User: How does this 66-residue minibinder sit on its target, a fimbrial-type adhesion domain-containing protein from Enterobacteriaceae?

Starting design: MELLLFKEIAEDLYMLVERDPKTGKLRYTFAGIDEDGTQRSFTFDFDKEISDEEGIKLYEEEKKKQ

Target: MALALFISNALVPVPGLAAGSQDTINFSVTGTIIRPSCNIEAPSVVKLGTFNRQDLSIAGANSASIPVLVKLTGCTAGLSEATAQFSGQPYDNGAMGTAIYANQAENGAGDLGLQLINFDGKPLVNLANGVSYSVPIKADTHSGMLSLIARMYSPLGKPTAGDFSSSVTINFIYP

Co-folded model of the target and the binder:
């Protein structure tokens, strides 16, 4: 004790310990069925800054791009891909809503939406509401990167004054 | 804006290069991820390409102003 010396130990009675001839061994069997997964490191807020209306004066114009990096780390061994599912408020109920997200700001700028695009060396696609996108996972590092750009997009080139805000959820699915 | 290049120029530091079609200037945006997952980005305009090393320096200098 000793242990501390005063913790040496075997000489200290443990309250409640029963002495007796008992042949029962109690143990628990626990296990976890591990589903494949990764840790996700992503910004919770992406600030696009202010826009210059002169840069958005042509139909289909876009603001400068802001990179959005979603890092997948600590992935289950053997996992070679993850699927990112994108959801948010579509711009409209028409064709544009299959390409960009609505501006959800109160008193928000008109003729302005959020465009998300992959930028990873593959053909560019709009990562719009309902889109799924494959993210490769490197076997040697057990990691991957979902590389996006975010920008404001003006379908008519006539944005009005107002705020900008759009919320997008990315849900990862593992095979 | 015309998208030209996106790459990792240092650990957890990424560079996006765009060209402004109206002016021809190059817009460099650098995005970094801190250990706690915080993402920062800074944007600069240049007339000419810059090196990866200069980009790293610019990012670190701007980060210190915060």
């Amino acid at each position: 004790m000793a242990l501390a010396l005063f913790i040496s130990n075997a000489l200290v009675p443990v309250p409640g310990l029963a002495a007796g001839s008992q042949d029962t061994i109690n143990f628990s069997v626990t296990g976890t069925i591990i589903r494949p997964s990764c840790n996700i490191e992503a910004p919770s807020v992406v600030k696009l800054g202010t826009f210059n209306r002169q840069d958005l004066s042509i139909a289909g114009a876009n603001s400068a791009s802001i990179p959005v990096l979603v890092k997948l780390t600590g992935c289950t061994a053997g996992l070679s891909e993850a699927t990112a599912q994108f959801s948010g408020q579509p711009y409209d109920n028409g064709a544009m809503g299959t390409a960009i997200y609505a501006n959800q700001a109160e008193n928000g700028a008109g003729d302005l939406g959020l465009q998300l695009i992959n930028f990873d060396g593959k053909p560019l696609v709009n990562l719009a509401n309902g889109v799924s996108y494959s993210v490769p996972i490197k076997a040697d590092t057990h990691s991957g990167m979902l590389s996006l750009i975010a920008r404001m997009y003006s379908p008519l080139g006539k944005p009005t004054a107002g705020d900008f805000s759009s919320s997008v959820t990315i849900n990862f699915i593992y095979p | 804006m015309e998208l030209l290049l996106f790459k990792e120029i240092a650990e957890d530091l990424y560079m996006l290069v765009e060209r402004d079609p109206k002016t021809g200037k190059l817009r460099y945006t650098f995005a970094g991820i801190d250990e706690d997952g915080t993402q920062r980005s800074f944007t600069f305009d240049f007339d000419k390409e810059i090196s990866d090393e200069e980009g790293i320096k610019l990012y670190e200098e701007e980060k210190k102003k915060q």

Advisor: It lays its strands across a largely hydrophobic patch formed by the target's Pro67, Leu69, Phe119 and Ile149. Around the patch, binder Glu18, Lys22 and Gln39 hydrogen-bond to the target backbone, and binder Asp12 forms a salt bridge with target Lys71. All structures and binding outcomes here are computed predictions, with nothing measured in an experiment.

User: Binder Ala31, in the third strand, rests on target Pro67. What does A31L do?

Advisor: The variant is predicted to bind better and becomes the incumbent, the design that further mutations build on. Leucine keeps target Pro67 and also reaches Leu69, probably covering hydrophobic surface that alanine leaves open. Elsewhere, binder Met1 gains a backbone hydrogen bond to target Asn62, and binder Glu18 meets target Ala64.

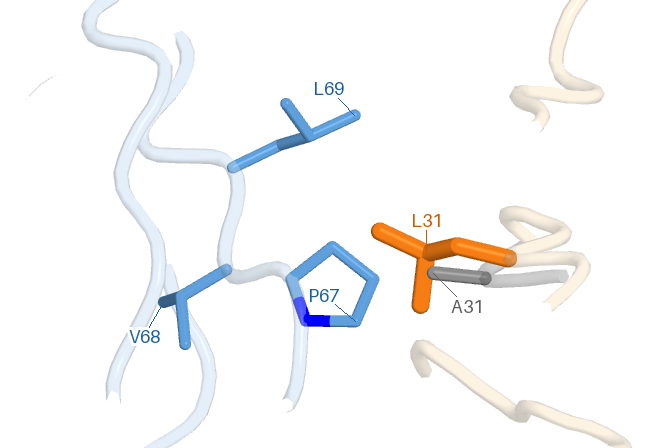
A31L beside target Pro67 and Leu69, with the old side chain gray, the new one orange and target residues blue. Dashes in these pictures mark polar contacts in a single prediction; the description keeps to bonds found in a majority of the models.

User: In the same strand, Arg27 lies against target Ala64. What about R27H?

Advisor: The calculation favors it, so it is carried forward. Histidine still touches target Ala64, while binder Lys22 gains a salt bridge to target Asp55. That bridge may contribute, but the contact at position 27 itself does not explain the gain.

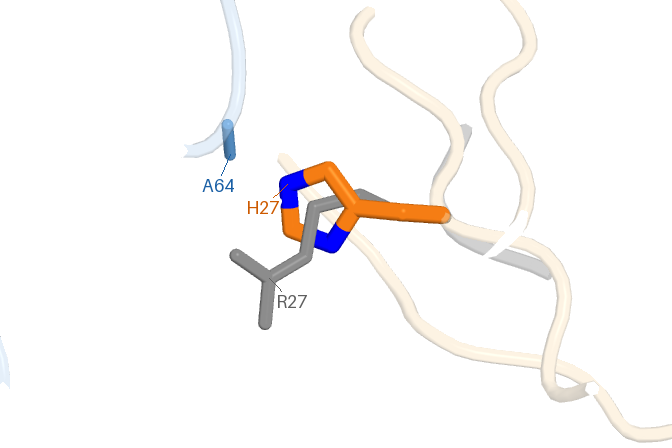
R27H next to target Ala64.

User: Binder Leu31 now spans target Pro67 and Leu69. What happens with L31A?

Advisor: This is expected to hurt, and leucine stays. Alanine touches only target Pro67, which supports the idea that reaching Leu69 is what makes the larger side chain useful.

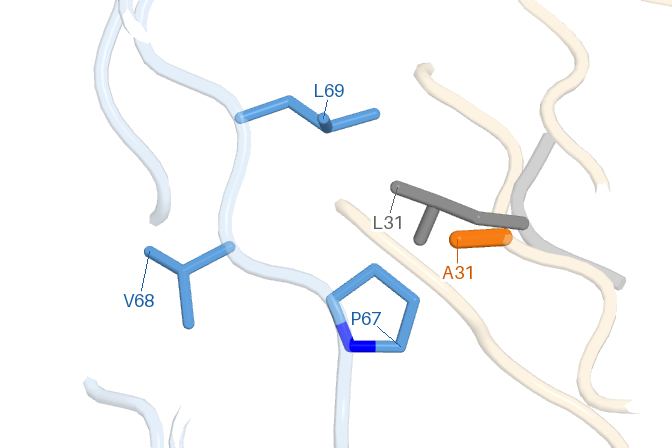
L31A with target Pro67 and Leu69.

User: Asp52, in the binder's helix, has no lasting contact with the target. How does D52E fare?

Advisor: Predicted binding is about the same, so the incumbent stands. Glutamate keeps the charge and likewise stays off the target. The bridge from binder Lys22 to target Asp55 disappears, suggesting that it counts for little.

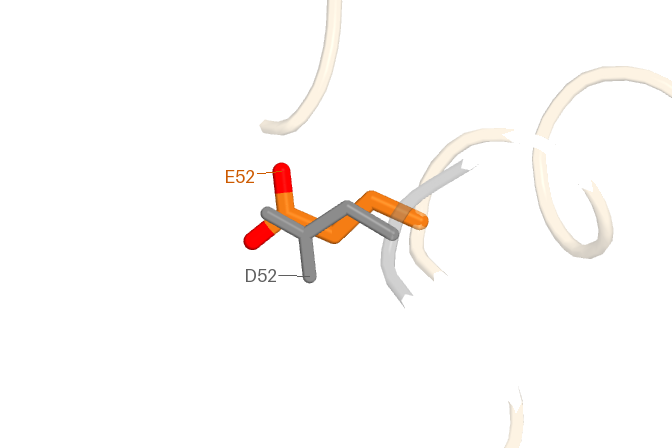
D52E, with no target residue near enough to draw.

User: Consider L5A/L31A/K64A. Binder Leu5 grazes target Phe119, binder Leu31 covers target Pro67 and Leu69, and Lys64 in the binder's helix makes no regular contact.

Advisor: The variant is expected to be a weaker binder and is dropped. Ala5 and Ala64 resemble their predecessors in contacts, while Ala31 loses target Leu69. Binder Phe6 also loses target Pro67 and Leu69, and binder Leu16 loses target Ile149, although binder Ile33 gains target Lys71. L31A is unfavorable alone, so it probably explains some of this.

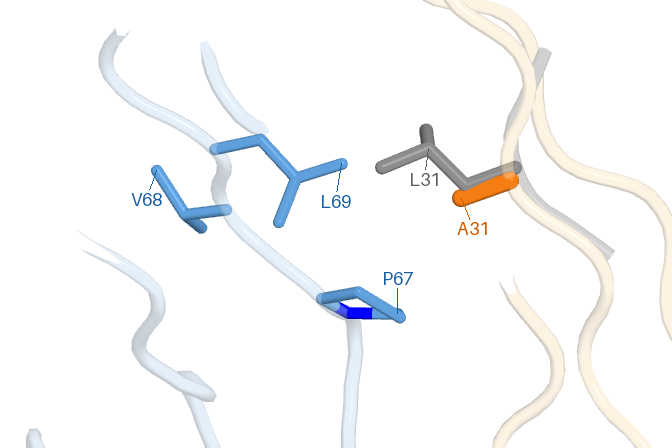
The L31A mutation of this variant, near target Pro67 and Leu69.

User: Gln39, in the binder's fourth strand, touches target Pro43 and Leu69 and hydrogen-bonds to the latter's backbone. And Q39I?

Advisor: It is predicted to bind far worse. Isoleucine makes no stable target contact, and binder Phe6 loses target Ser147. A hydrocarbon side chain cannot replace the amide's hydrogen bond, which is the likely cost.

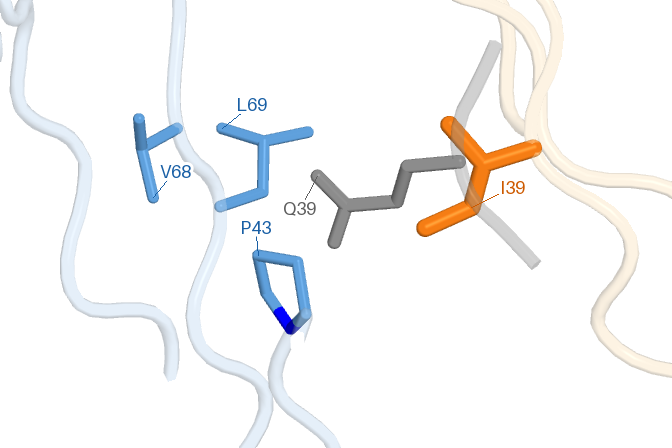
Q39I beside target Pro43 and Leu69.

User: Phe6, in the binder's first strand, sits among target Pro67, Leu69, Phe119 and Ser147. What comes of F6Y?

Advisor: The calculation strongly disfavors it. Tyrosine retains only target Pro67 and Phe119, and binder Leu16 parts from target Ile149. The added hydroxyl may be hard to accommodate in this mostly nonpolar site, displacing the ring.

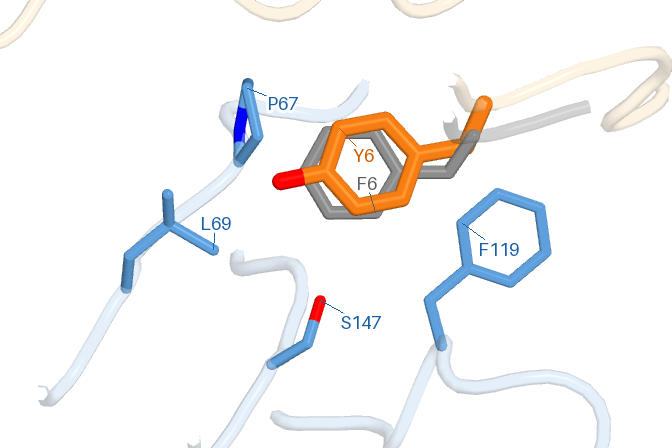
F6Y among target Pro67, Leu69, Phe119 and Ser147.

User: Lys22, on a binder loop, bonds to the backbone of target Gln54 and pairs with Asp55. Does K22R change anything?

Advisor: The prediction is essentially unchanged, and lysine stays. Arginine lies against target Asp55 and keeps the salt bridge but lacks the backbone bond. Either positive side chain seems adequate here.

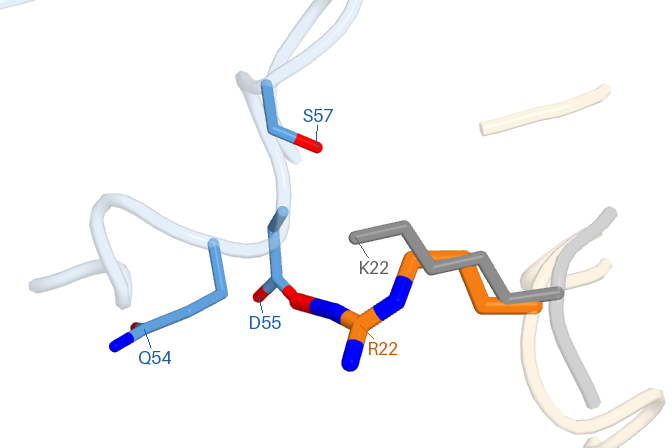
K22R near target Gln54 and Asp55.

User: What about L4W/F6M/Y14F? Binder Leu4 skims target Phe119, binder Phe6 occupies the site just described, and Tyr14, in the binder's second strand, leans on target Leu69.

Advisor: Together they are expected to hurt. Trp4 still only skims target Phe119, Met6 loses target Leu69 and Ser147, and Phe14 adds target Met145. Losing the ring at position 6 is a plausible cause, though this variant cannot separate the mutations.

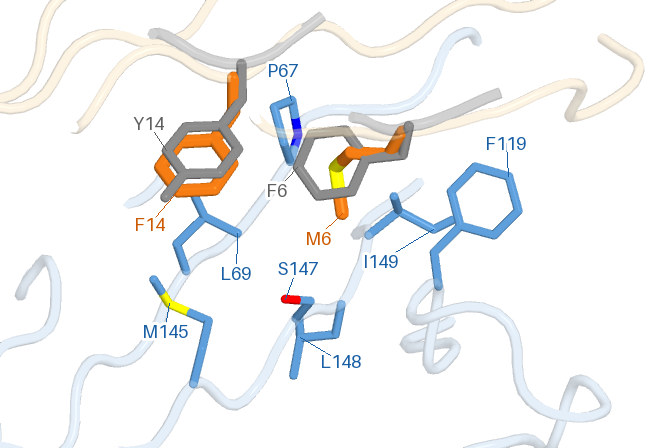
F6M and Y14F with target Pro67, Leu69, Phe119, Met145 and Ser147.

User: Binder Phe30 in the third strand, and Thr38 and Ser41 in the fourth, have no persistent target contacts. How does F30L/T38S/S41T do?

Advisor: It is expected to be a stronger binder and becomes the incumbent. None of the new residues engages the target steadily, and binder His27 loses target Ala64, so the contacts do not explain the result. An effect on the binder's own sheet is possible, but no single mutation can be credited.

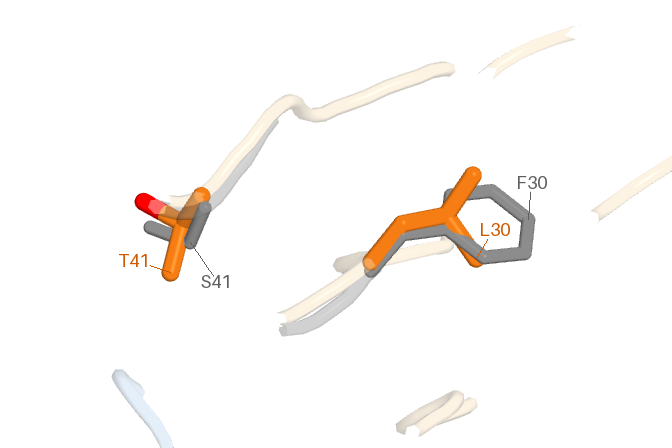
S41T and F30L, with no target residue close enough to show.

User: Leu3, in the binder's first strand, nestles against target Phe119 and Ile149. What does L3F give?

Advisor: A variant predicted to bind much worse. Phenylalanine keeps those partners and adds target Ile117, Leu124 and Arg151, yet binder Phe6 loses target Ser147 and binder Lys22 loses its salt bridge. The bulkier ring may disturb how the rest of the binder sits, despite touching more of the target.

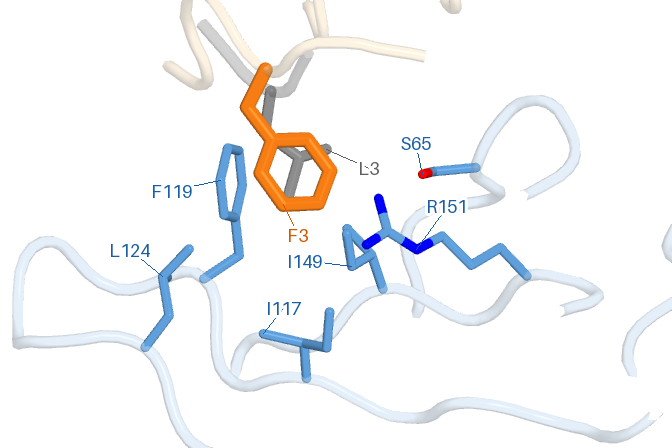
L3F among target Ile117, Phe119, Leu124, Ile149 and Arg151.

User: And L3F/I33T/Q39I? Binder Leu3 and Gln39 have the partners already described, while Ile33, in the binder's third strand, just brushes target Leu69 and Lys71.

Advisor: This combination is heavily disfavored by the calculation. The binder cannot be placed reliably on the target, so its new contacts are unknown. L3F and Q39I each carry a large predicted penalty alone and probably contribute here, while the effect of I33T is unresolved.

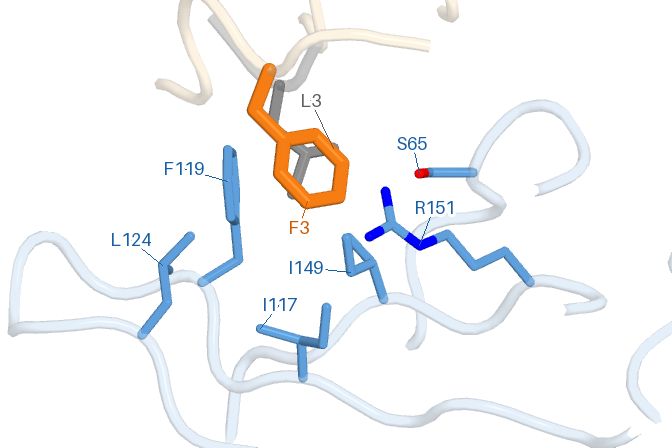
The L3F mutation of this variant, with target Phe119, Leu124 and Ile149.

User: Binder Leu16, in the second strand, contacts target Ser65, Pro67, Phe119 and Ile149. What if it changes along with the peripheral Leu4 and the closely packed Phe6, in L4Y/F6D/L16Y?

Advisor: The result is expected to be a far weaker binder. Tyr4 has no steady partner, Asp6 keeps only target Phe119, and Tyr16 loses target Ser65 and Ile149. A charge on the hydrophobic patch and extra bulk beside it could both be costly, but their shares are unknown.

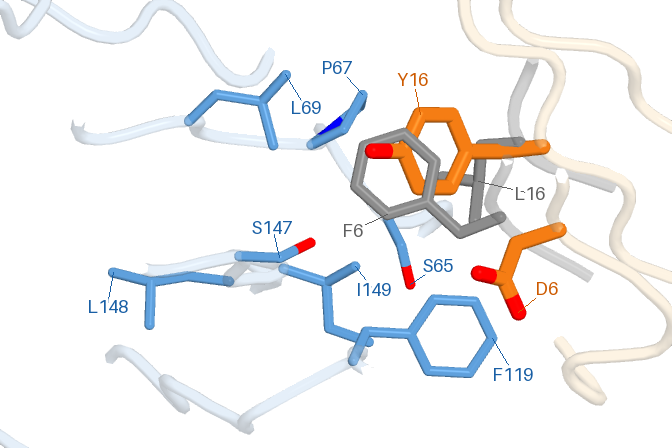
L16Y and F6D facing target Ser65, Pro67, Leu69, Phe119 and Ile149.

User: Thr29, in the binder's third strand, touches target Pro67. How about T29I?

Advisor: That mutation is expected to hurt a great deal. Isoleucine still touches target Pro67, and the only loss is the contact between binder Glu18 and target Ala64. Threonine's smaller size or its hydroxyl may matter, but the contacts do not account for so large a change.

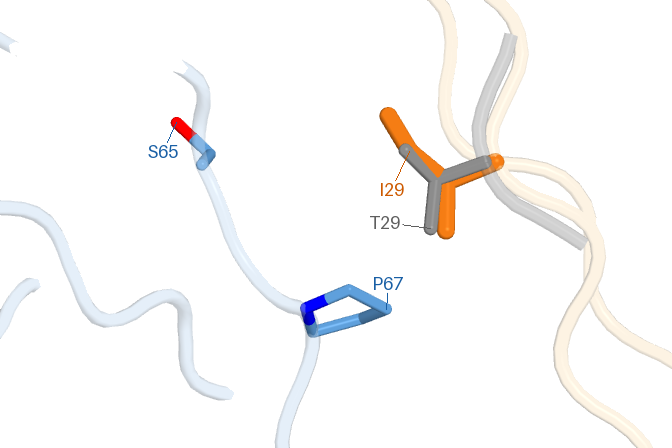
T29I beside target Ser65 and Pro67.

User: Glu18, in the binder's second strand, lies along target Ala64 and Ser65, hydrogen-bonding to that serine's backbone and side chain. What follows from E18F?

Advisor: The variant is predicted to bind far worse, and its position on the target is too uncertain to read contacts from. Phenylalanine cannot make glutamate's hydrogen bonds, which suggests that they help anchor the binder.

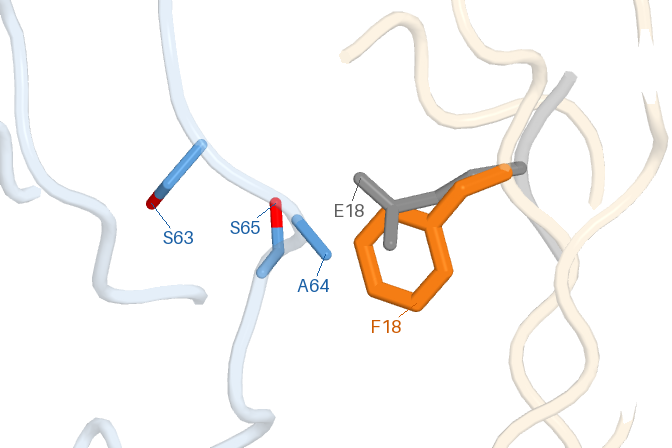
E18F laid onto the earlier design's pose, near target Ser63, Ala64 and Ser65.

User: Back at binder Leu3, against target Phe119 and Ile149, what does L3Y do?

Advisor: The calculation disfavors it by a wide margin. Tyrosine holds only target Phe119, while binder Phe6 loses target Ser147 and binder Leu16 loses target Ile149. Since phenylalanine also fares poorly here, aromatic size or shape is a likelier cause than the hydroxyl alone.

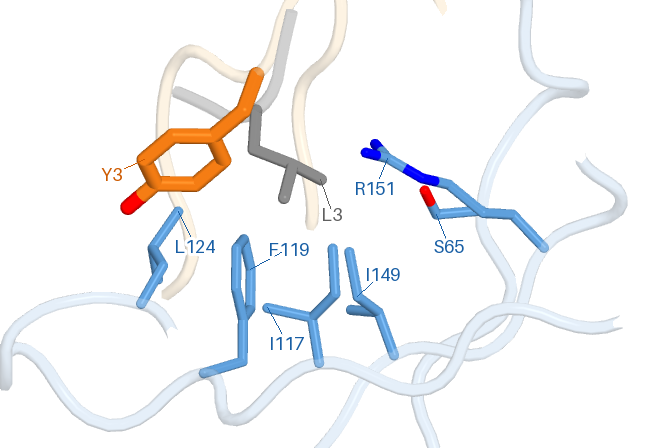
L3Y with target Phe119, Leu124 and Ile149.

User: In the current incumbent, Phe6 still meets target Pro67, Leu69, Phe119 and Ser147. How does F6Y fare in this background?

Advisor: Again it is expected to be a much weaker binder. Tyrosine now touches only target Phe119, and binder Leu16 again loses target Ile149. The repeat strengthens the inference that the hydroxyl fits this site poorly.

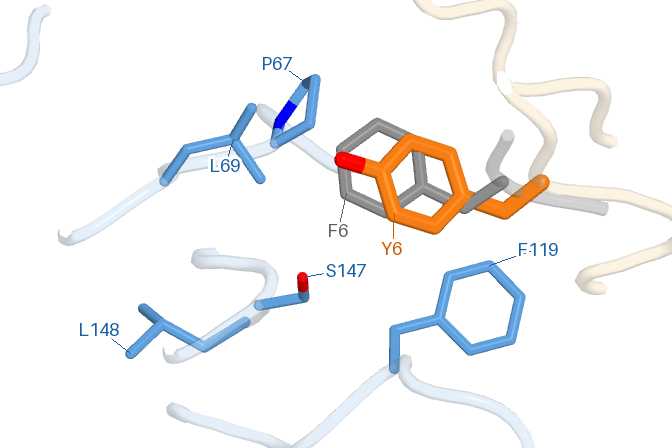
F6Y near target Pro67, Leu69, Phe119 and Ser147.

User: Binder Gln39 still contacts target Pro43 and Leu69, with its bond to the backbone. What about Q39V?

Advisor: It is predicted to bind much worse. Valine has no lasting target contact, and binder Phe6, Lys22 and Leu31 lose target Ser147, Asp55 and Leu69 respectively, though binder Met1 gains a backbone hydrogen bond to target Arg151. As with isoleucine, the missing amide and shorter reach are the likely problem.

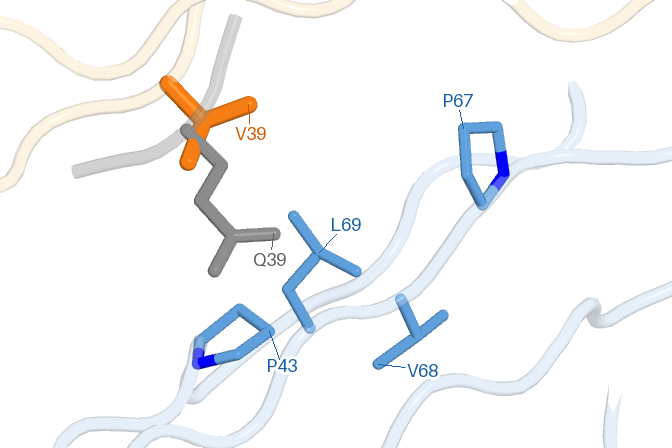
Q39V beside target Pro43 and Leu69.

User: Which design comes out best overall, and what does this target want?

Advisor: The incumbent carrying R27H/F30L/A31L/T38S/S41T is predicted to bind far better than the start, and its interface is modelled with confidence.

Final design: MELLLFKEIAEDLYMLVERDPKTGKLHYTLLGIDEDGSQRTFTFDFDKEISDEEGIKLYEEEKKKQ

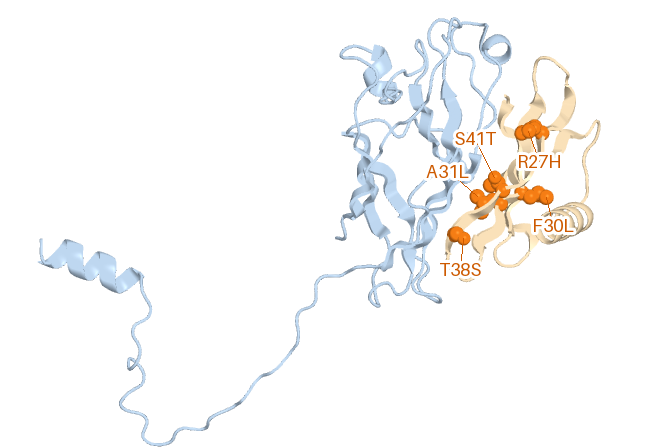
The whole final complex, with the target pale blue, the binder pale orange and side chains that differ from the start as orange spheres.

The predictions favor a closely fitted hydrophobic face over target Pro67, Leu69, Phe119 and Ile149. On the binder, that means leucine at 3, phenylalanine at 6 and a leucine at 31 to reach target Leu69. Binder Leu16 and Tyr14 complete this face, though neither is changed in isolation, and threonine is preferred to isoleucine at 29.

Around that face, they favor polar side chains that bond to the target backbone: binder Glu18 to target Ser65, and binder Gln39 to target Leu69. Binder position 22 accepts lysine or arginine. R27H and the grouped F30L/T38S/S41T are expected to help for reasons the contacts leave unclear. The changes the predictions most clearly argue against are an aromatic ring at 3, a hydroxyl on the ring at 6, extra hydrophobic bulk at 29, and hydrophobic replacements for the hydrogen-bonding residues at 18 and 39.